A phenylalanine on a surface loop was the landmark of this site, with side chains from two of the binder's helices gathered around its ring. It belonged to the target, a TNase-like domain-containing protein from an unclassified member of candidate division NC10. The binder was a minibinder of 63 residues.

Target sequence: MTWAGPAKAAKPAPQATPEPNSPTIISLDLTETLVWGTVRAVLDGTNLVVVTPEITRFDIRLLGIEPPELPRQGRAGTKPTEGQPFGPEAATYVRDLLVDKQVRLEPYGKDRSGRTLAVVWLGDINVNLTLVKEGLAWVSQSVAVPKVRAELEVAERQAQVGKYGLWALPNPEPPWEFRKRHRLPSE

Starting binder sequence: MAPDVKHLTDDELIELVETSDDPYVRAAALPELRRRGNLTPPEYRRLADIFGAAYEAWKARQQ

The predicted pose of the binder on its target:
């Protein structure tokens, strides 16, 4: 039995061209063929390795969210950096949920490292949104997709009210502030 | 890596949040209780407050 690849749309719709007077949104029709794959690794709460039926490896970053930081090894002559609380728990949550599962990718371009920025779906479960609802990720400061940002912000407020995950901490520090204090690279 | 707590009962997880000296064990138990969904919001919130207080006490000892 051949692999059923990600949705082979029966008949493709005509491509939309970007409107000249609007902010440019990444066209989805060139990236929609990379829709389905199997999660083979979870590197942290938001970075995944997905392998397609064609055995192509893609590095995925979950759009619009940032996990608490994991511990990092020190460079030569420096001490290791302690992570933030719930960093390992976010990674374990995603690993338990997704490893060896088929997911659908909703792509939104690439980051500076070449990782595909995506909303990731396990069936009807929006994984990005779920992590925020559970207090296992922060909404990123620079979500460029307004609908995605709005949904994530509602979920974040709900997690804060419920004290879920990292919101059980009295003074939670966002990962971008943590990275500044430790002189770590932006992501 | 987060400790594996998925094999524990709800009562065992609650005990870990309330009494463990290891902040990583506490941090693993609390989201698992949330994931299971068996606690009422006030019951969960009580444990979250215990977690937060315990984390701050632990952090102060690391100085």
């Amino acid at each position: 039995m051949t692999w059923a690849g990600p949705a082979k749309a029966a008949k493709p719709a005509p491509q939309a061209t970007p409107e000249p007077n609007s902010p440019t949104i990444i066209s989805l029709d060139l990236t929609e063929t990379l829709v389905w794959g199997t999660v083979r690794a979870v590197l942290d709460g938001t970075n995944l390795v997905v392998v397609t039926p064609e055995i192509t490896r893609f590095d995925i970053r979950l759009l619009g969210i940032e996990p608490p930081e994991l511990p990092r090894q020190g460079r030569a002559g420096t001490k290791p950096t302690e992570g933030q609380p719930f960093g390992p728990e976010a990674a374990t949550y995603v690993r338990d949920l997704l490893v060896d599962k088929q997911v659908r990718l909703e792509p939104y371009g690439k980051d500076r490292s070449g990782r595909t920025l995506a909303v990731v779906w396990l069936g009807d479960i929006n994984v990005n949104l779920t992590l925020v609802k559970e207090g296992l990720a922060w909404v990123s400061q620079s979500v460029a997709v307004p609908k995605v940002r709005a949904e994530l912000e509602v979920a974040e407020r709900q997690a804060q009210v419920g004290k879920y995950g990292l919101w059980a901490l009295p003074n939670p520090e966002p990962p971008w502030e943590f990275r500044k204090r430790h002189r770590l690279p932006s992501e | 890596m987060a400790p594996d707590v998925k094999h524990l009962t709800d009562d065992e997880l609650i005990e870990l949040v309330e009494t463990s000296d290891d902040p990583y064990v506490r941090a693993a138990a609390l989201p698992e209780l949330r994931r299971r969904g068996n606690l009422t919001p006030p019951e969960y919130r009580r444990l979250a407050d215990i977690f937060g207080a315990a984390y701050e006490a632990w952090k102060a000892r690391q100085q």

No experiment backed the structures or binding outcomes described here; all were computed predictions.

In the starting complex that phenylalanine, the target's Phe86, lay against Ala27 and Pro31 of the binder's second helix and Phe51 of its third. The third helix also ran along the target's stretch from Lys163 to Pro170. Salt bridges joined the binder's Arg34 to the target's Glu134, and the binder's Asp49 to the target's Lys163. At each step a script made one mutation in the incumbent, the best design up to that point.

## Step 1: lysine at position 35

With lysine in place of Arg35, in the binder's second helix, the design was predicted to bind better. The arginine had made no stable contact with the target, and the lysine only grazed the target's Tyr93 and Asp96. Nearby, the binder's Pro31 gained packing against the target's Glu89. Both side chains carried a positive charge, and such small changes in contact offered no clear explanation for the gain. The Lys35 design became the incumbent.

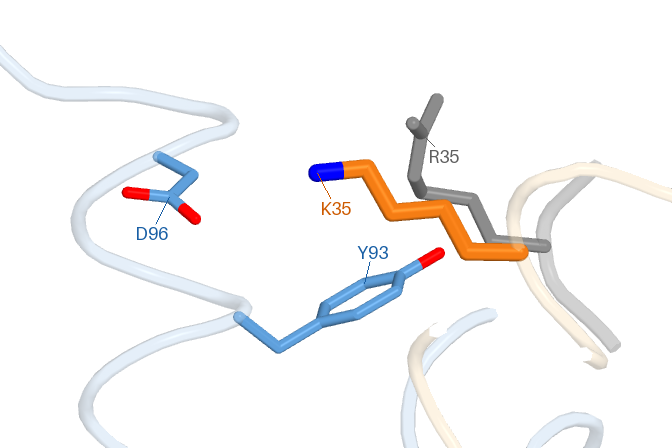
Lysine (orange) in place of the binder's Arg35 (gray), with the target's Tyr93 and Asp96 in blue. The close-ups each come from a single predicted structure, whose polar contacts are dashed; some don't hold up in repeat predictions, and the text doesn't count them.

## Step 2: methionine at position 52

Methionine in place of Gly52, in the third helix, made a far poorer predicted binder. The glycine had lightly touched the target's Ala168 and Pro170, whereas the mutant could not be placed on the target with confidence, so no new contacts could be read. The helix probably passed too close to the target here to admit a long side chain. Gly52 stayed.

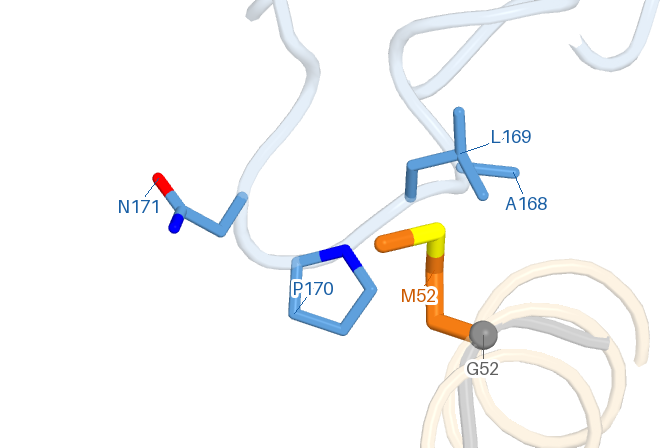
Methionine in place of Gly52, with the variant laid onto the earlier design's pose beside the target's Ala168, Leu169, Pro170 and Asn171.

## Step 3: tryptophan at position 24

Tryptophan in place of Tyr24, in the second helix, gave a better predicted binder. The tyrosine had only skimmed the target's Glu82, Gly83, Pro85 and Glu89, while the tryptophan packed against Glu82, Gln84 and Pro85. Its broader ring system seemed to close a gap between helix and loop, and a proline ring offered a suitable partner for a flat aromatic face. Trp24 was carried forward alongside Lys35.

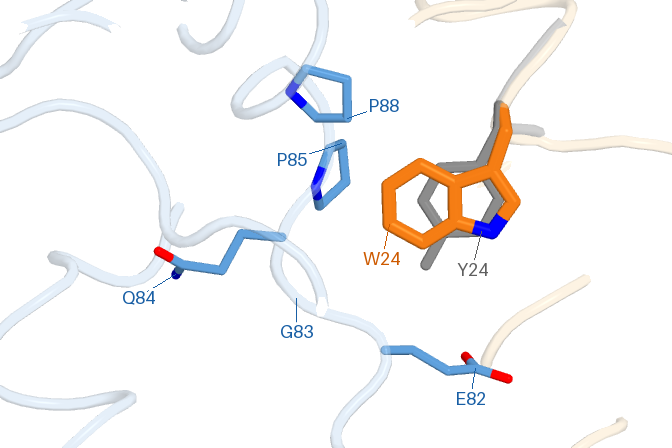
Tryptophan in place of Tyr24, shown with the target's Glu82, Gly83, Gln84, Pro85 and Pro88.

## Step 4: arginine at position 27

The design with arginine in place of Ala27, in the second helix, was predicted to bind far worse. The alanine had rested on the target's Phe86. Arginine kept that contact, reached Pro85 and Glu89, and formed a salt bridge with the glutamate. However, the binder's Trp24 lost its packing on the target's Gln84 and Pro85, and the binder's Ala28 lost its own on Glu89. Making room for a long, charged side chain apparently cost more than the salt bridge returned, and the incumbent stood.

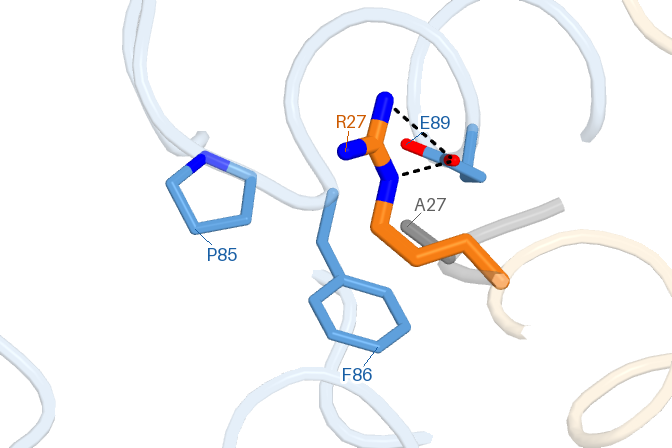
Arginine in place of Ala27, near the target's Pro85, Phe86 and Glu89.

## Step 5: valine at position 2

Valine in place of Ala2, in the binder's N-terminal loop, left predicted binding about the same. The alanine had lain against the target's Pro88 and Glu89, and the valine held no lasting contact. Since that packing could be given up without a clear penalty, this end of the chain probably contributed little. The incumbent kept Ala2.

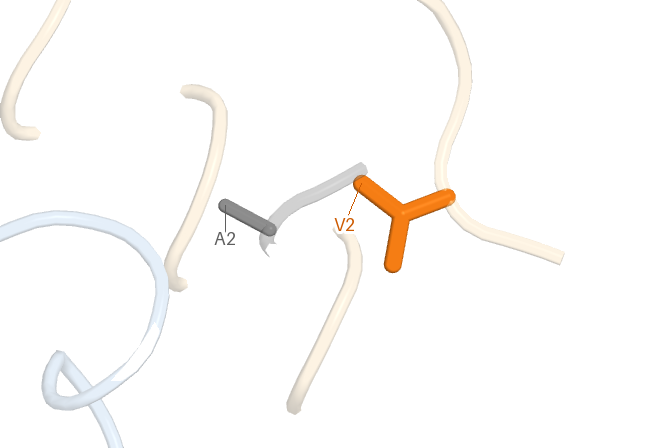
Valine in place of Ala2, with the old binder laid onto the new pose and no target residue near enough to be drawn.

## Step 6: glycine at position 27

Glycine in place of Ala27 produced a poorer predicted binder. Without the methyl group, packing on the target's Phe86 dwindled to a glancing touch on Phe86 and Glu89. The binder's Ala28 also lost its packing on Glu89, although Trp24 picked up the target's Pro88. The methyl group likely filled a small space beside the ring, and glycine's flexibility may also have loosened the helix. The mutation was dropped.

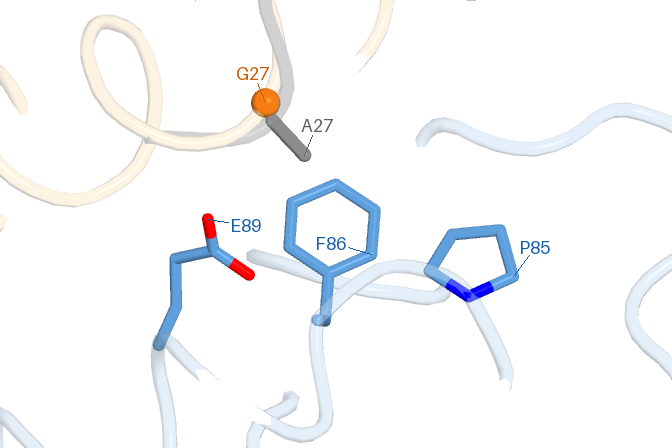
Glycine in place of Ala27, with the target's Pro85, Phe86 and Glu89.

## Step 7: tyrosine at position 30

With tyrosine in place of Leu30, in the second helix, the design was predicted to bind much worse. The leucine had only just reached the target's Phe86 and Ala168. The tyrosine packed against both and against Gly165, and it hydrogen-bonded to the backbone of Lys163.

Meanwhile the binder's Tyr44 lost both its packing and its backbone hydrogen bond with that same lysine. Ala28 came away from the target's Glu89, while Trp24 gained Pro88. The new tyrosine seemed to compete with Tyr44, so its contacts came at the expense of established ones. Leu30 was retained.

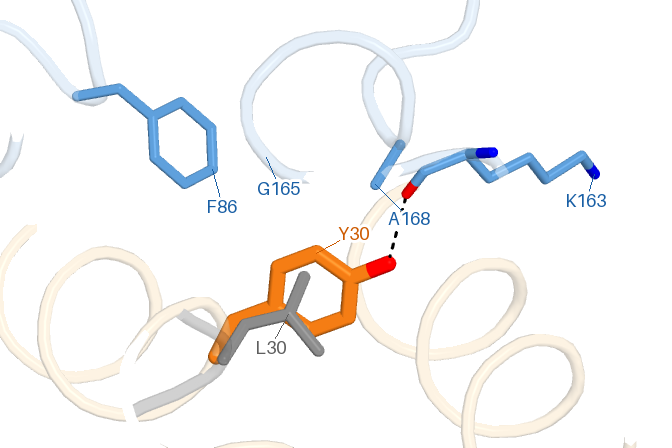
Tyrosine in place of Leu30, among the target's Phe86, Lys163, Gly165 and Ala168.

## Step 8: methionine at position 51

A poorer predicted binder resulted from methionine in place of Phe51, in the third helix. The phenylalanine had spanned the target's Phe86, Ala168 and Leu169, linking the two sides of the site. Methionine held on to Phe86 alone, and new packing between the binder's Trp24 and the target's Pro88 did not compensate. Being hydrophobic was evidently not enough here; the breadth and rigidity of the ring probably mattered too. Phe51 stayed.

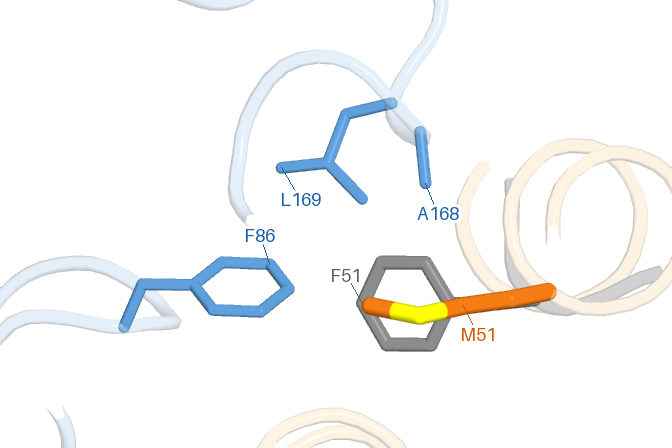
Methionine in place of Phe51, beside the target's Phe86, Ala168 and Leu169.

## Step 9: tryptophan at position 34

The mutant carrying tryptophan in place of Arg34, in the second helix, was a far poorer predicted binder. The arginine had paired with the target's Glu134 and leaned on Tyr164. With tryptophan, no reliable arrangement of the complex emerged. The bulky ring may not have fitted, but this step alone could not separate added bulk from lost charge. The incumbent was unchanged.

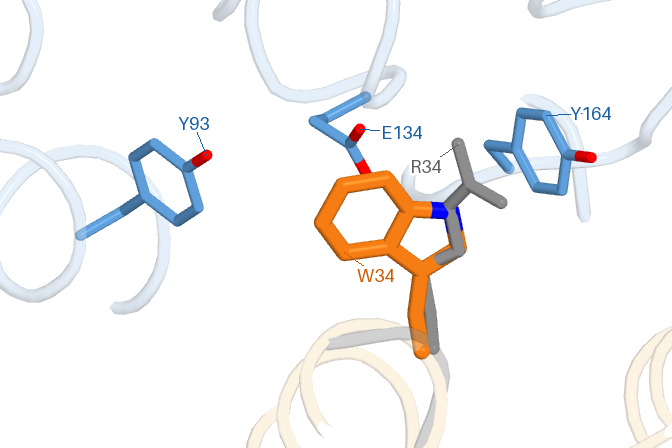
Tryptophan in place of Arg34, with the variant laid onto the earlier design's pose near the target's Tyr93, Glu134 and Tyr164.

## Step 10: phenylalanine at position 31

With phenylalanine in place of Pro31, in the second helix, the design was predicted to bind better. The proline had packed against the target's Phe86 and Glu89. Phenylalanine kept both and extended to Tyr93 and Leu136, while the binder's Ala28 exchanged its packing on Glu89 for a hydrogen bond from its own backbone.

The ring appeared to cover a hydrophobic patch that proline had been too short to reach. Removing a proline also restored a backbone amide hydrogen, which may have steadied the helix. Phe31 joined Trp24 and Lys35 in the incumbent.

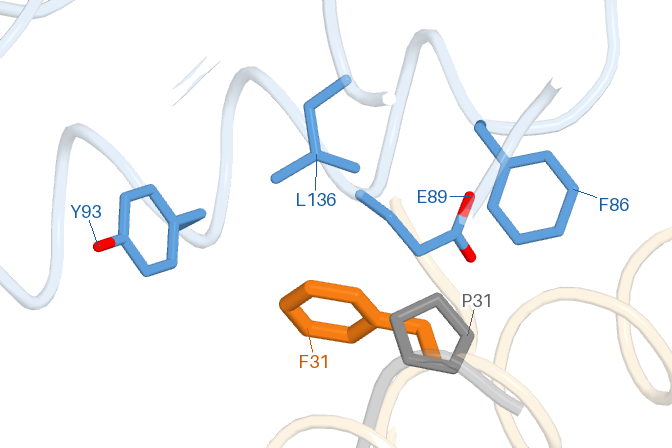
Phenylalanine in place of Pro31, with the target's Phe86, Glu89, Tyr93 and Leu136.

## Step 11: serine at position 2

Serine in place of Ala2 made no appreciable difference to predicted binding. Like alanine, it lay against the target's Pro88 and Glu89, and it added a hydrogen bond to the glutamate. The bond from the binder's Ala28 backbone to Glu89 disappeared, so one may simply have replaced the other. As with valine, the result suggested a position of little influence, and Ala2 remained.

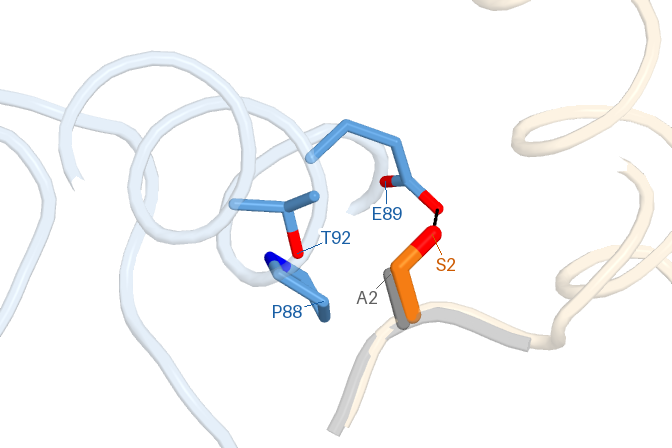
Serine in place of Ala2, next to the target's Pro88, Glu89 and Thr92.

## Step 12: phenylalanine at position 48

Phenylalanine in place of Ala48, in the third helix, gave a much poorer predicted binder. Both side chains packed against the target's Lys163 and Ala168, so the ring found no new partner. Around it, the binder's Tyr44 lost its packing on the target's Lys163 and Tyr164. The binder's Arg34 traded its salt bridge with Glu134 for a hydrogen bond to the backbone of Gly162, and its Trp58 met the target's Glu82. Such scattered changes suggested that extra bulk at a tight spot had shifted the binder. The mutation was not kept.

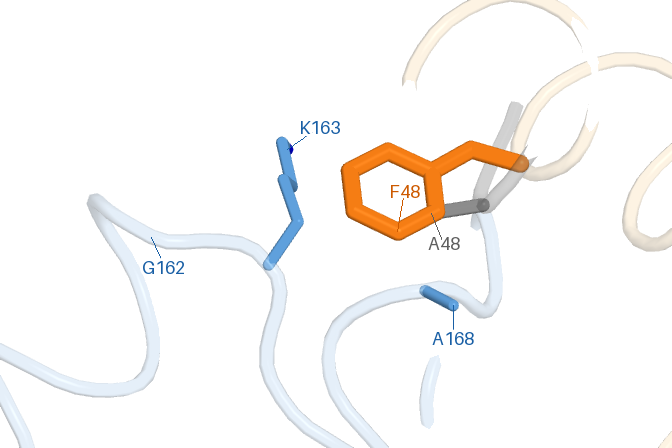
Phenylalanine in place of Ala48, beside the target's Gly162, Lys163 and Ala168.

## Step 13: aspartate at position 56

With aspartate in place of Glu56, in the third helix, the design was predicted to bind about as well as the incumbent. Either residue rested against the target's Pro170. Shortening the side chain by a methylene group preserved both charge and contact, which plausibly explained the tie. Glu56 stayed.

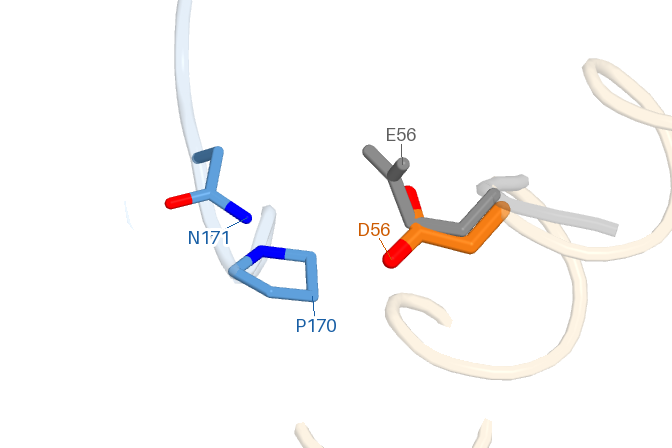
Aspartate in place of Glu56, with the target's Pro170 and Asn171.

## Step 14: leucine at position 34

Leucine in place of Arg34 yielded a comparable predicted binder. In this incumbent, the arginine had packed against the target's Trp3 and Tyr164 and formed the salt bridge with Glu134. Leucine retained only the Tyr164 contact. The salt bridge therefore looked dispensable, and the earlier result with tryptophan more likely reflected size or shape than lost charge. The incumbent kept Arg34.

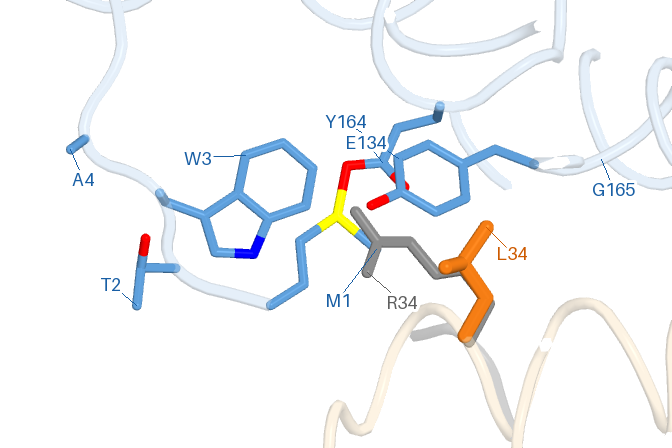
Leucine in place of Arg34, with target residues including Trp3, Glu134 and Tyr164.

## Step 15: arginine at position 35

Arginine in place of Lys35, a return to the starting residue, left predicted binding essentially level. Neither side chain engaged the target consistently. Lysine's earlier advantage did not reappear in a design that now held Trp24 and Phe31, and the contacts did not reveal why. Lys35 remained.

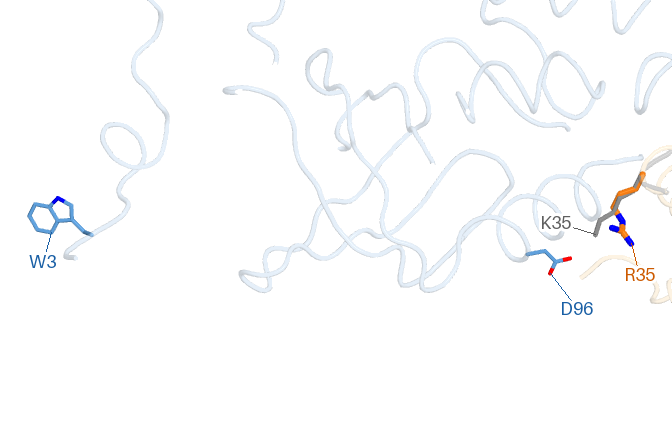
Arginine in place of Lys35, shown with the target's Trp3 and Asp96.

## Step 16: tryptophan at position 27

The design with tryptophan in place of Ala27 was predicted to bind worse. Where alanine had met only the target's Phe86, tryptophan also reached Glu89, Leu136 and Gly165, and hydrogen-bonded to the Gly165 backbone. The binder's Trp24 and Tyr55 gained packing on Phe86, but Trp24 lost the target's Gln84, and Ala2 lost Pro88 and Glu89.

The added contacts thus brought no net benefit. Taken with arginine and glycine, this suggested that a methyl group filled the space while letting the helix sit undisturbed. Ala27 was retained.

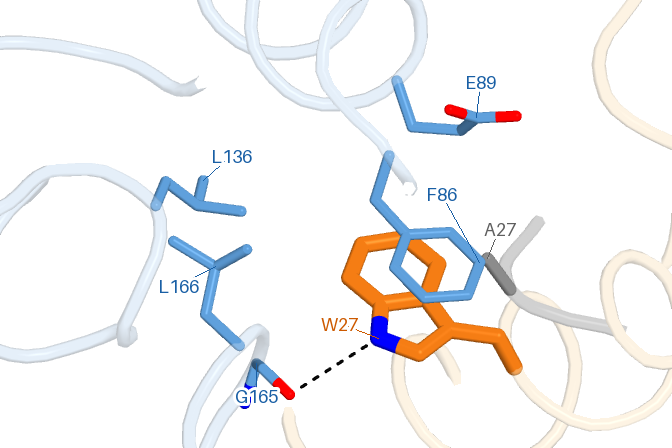
Tryptophan in place of Ala27, among the target's Phe86, Glu89, Leu136, Gly165 and Leu166.

## Step 17: glutamate at position 48

Glutamate in place of Ala48 made a far poorer predicted binder. It kept alanine's packing on the target's Lys163, without forming a salt bridge, and lost Ala168. The hydrogen bonds from the binder's Tyr44 to the Lys163 backbone and from its Ala28 to Glu89 both disappeared. As with phenylalanine here, Arg34 left the target's Glu134 for the Gly162 backbone, and Trp58 met Glu82. Similar disturbances from such different side chains pointed to size as the shared problem. The incumbent stood.

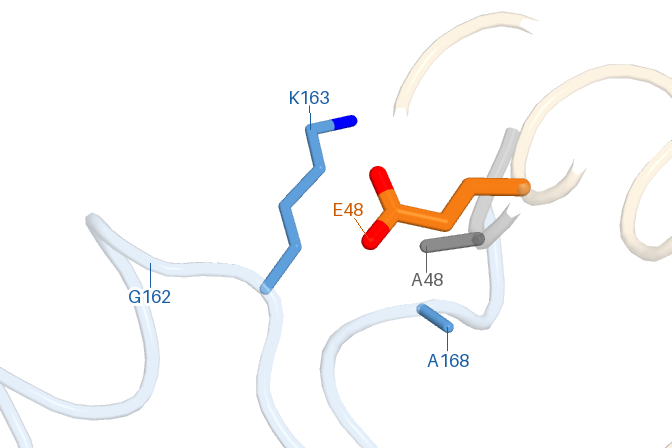
Glutamate in place of Ala48, near the target's Gly162, Lys163 and Ala168.

## The resulting design

The best design overall was the incumbent from step 10, with tryptophan in place of Tyr24, phenylalanine in place of Pro31 and lysine in place of Arg35.

Final binder sequence: MAPDVKHLTDDELIELVETSDDPWVRAAALFELRKRGNLTPPEYRRLADIFGAAYEAWKARQQ

It was predicted to bind far better than the starting design, and its interface was modelled with confidence. Beyond the central contacts, the binder's Lys6 formed a salt bridge with the target's Asp96, and its Pro41 lay against the target's Met1.

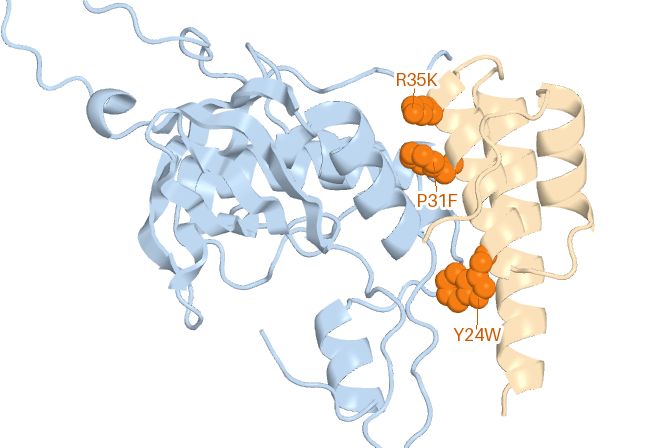
The whole final complex, with the target in pale blue, the binder in pale orange and the side chains that differ from the start as orange spheres.

## What this target wanted from a binder

The predictions favored aromatic side chains around the target's Phe86. On the binder, that meant tryptophan at position 24 against the Gln84 and Pro85 loop, phenylalanine at 31 reaching Tyr93 and Leu136, and phenylalanine at 51 bridging Phe86 to Ala168 and Leu169. The binder's Tyr44 was never mutated, but its hold on the target's Lys163 was partly or wholly lost in several much poorer predicted binders, so it seemed worth preserving.

Between these large residues, the predictions favored small ones: alanine at 27 and 48, and glycine at 52. Position 34 accepted arginine or leucine against the target's Tyr164. Positions 2 and 56 tolerated the modest changes tried, and in the final background position 35 took lysine or arginine about equally.

The changes to avoid, by these predictions, were large side chains at 27, 48 or 52, glycine at 27, tyrosine at 30, tryptophan at 34 and methionine at 51. A new salt bridge or hydrogen bond was no guarantee of better predicted binding. Larger side chains helped where they reached unused surface and left their neighbors' contacts largely in place.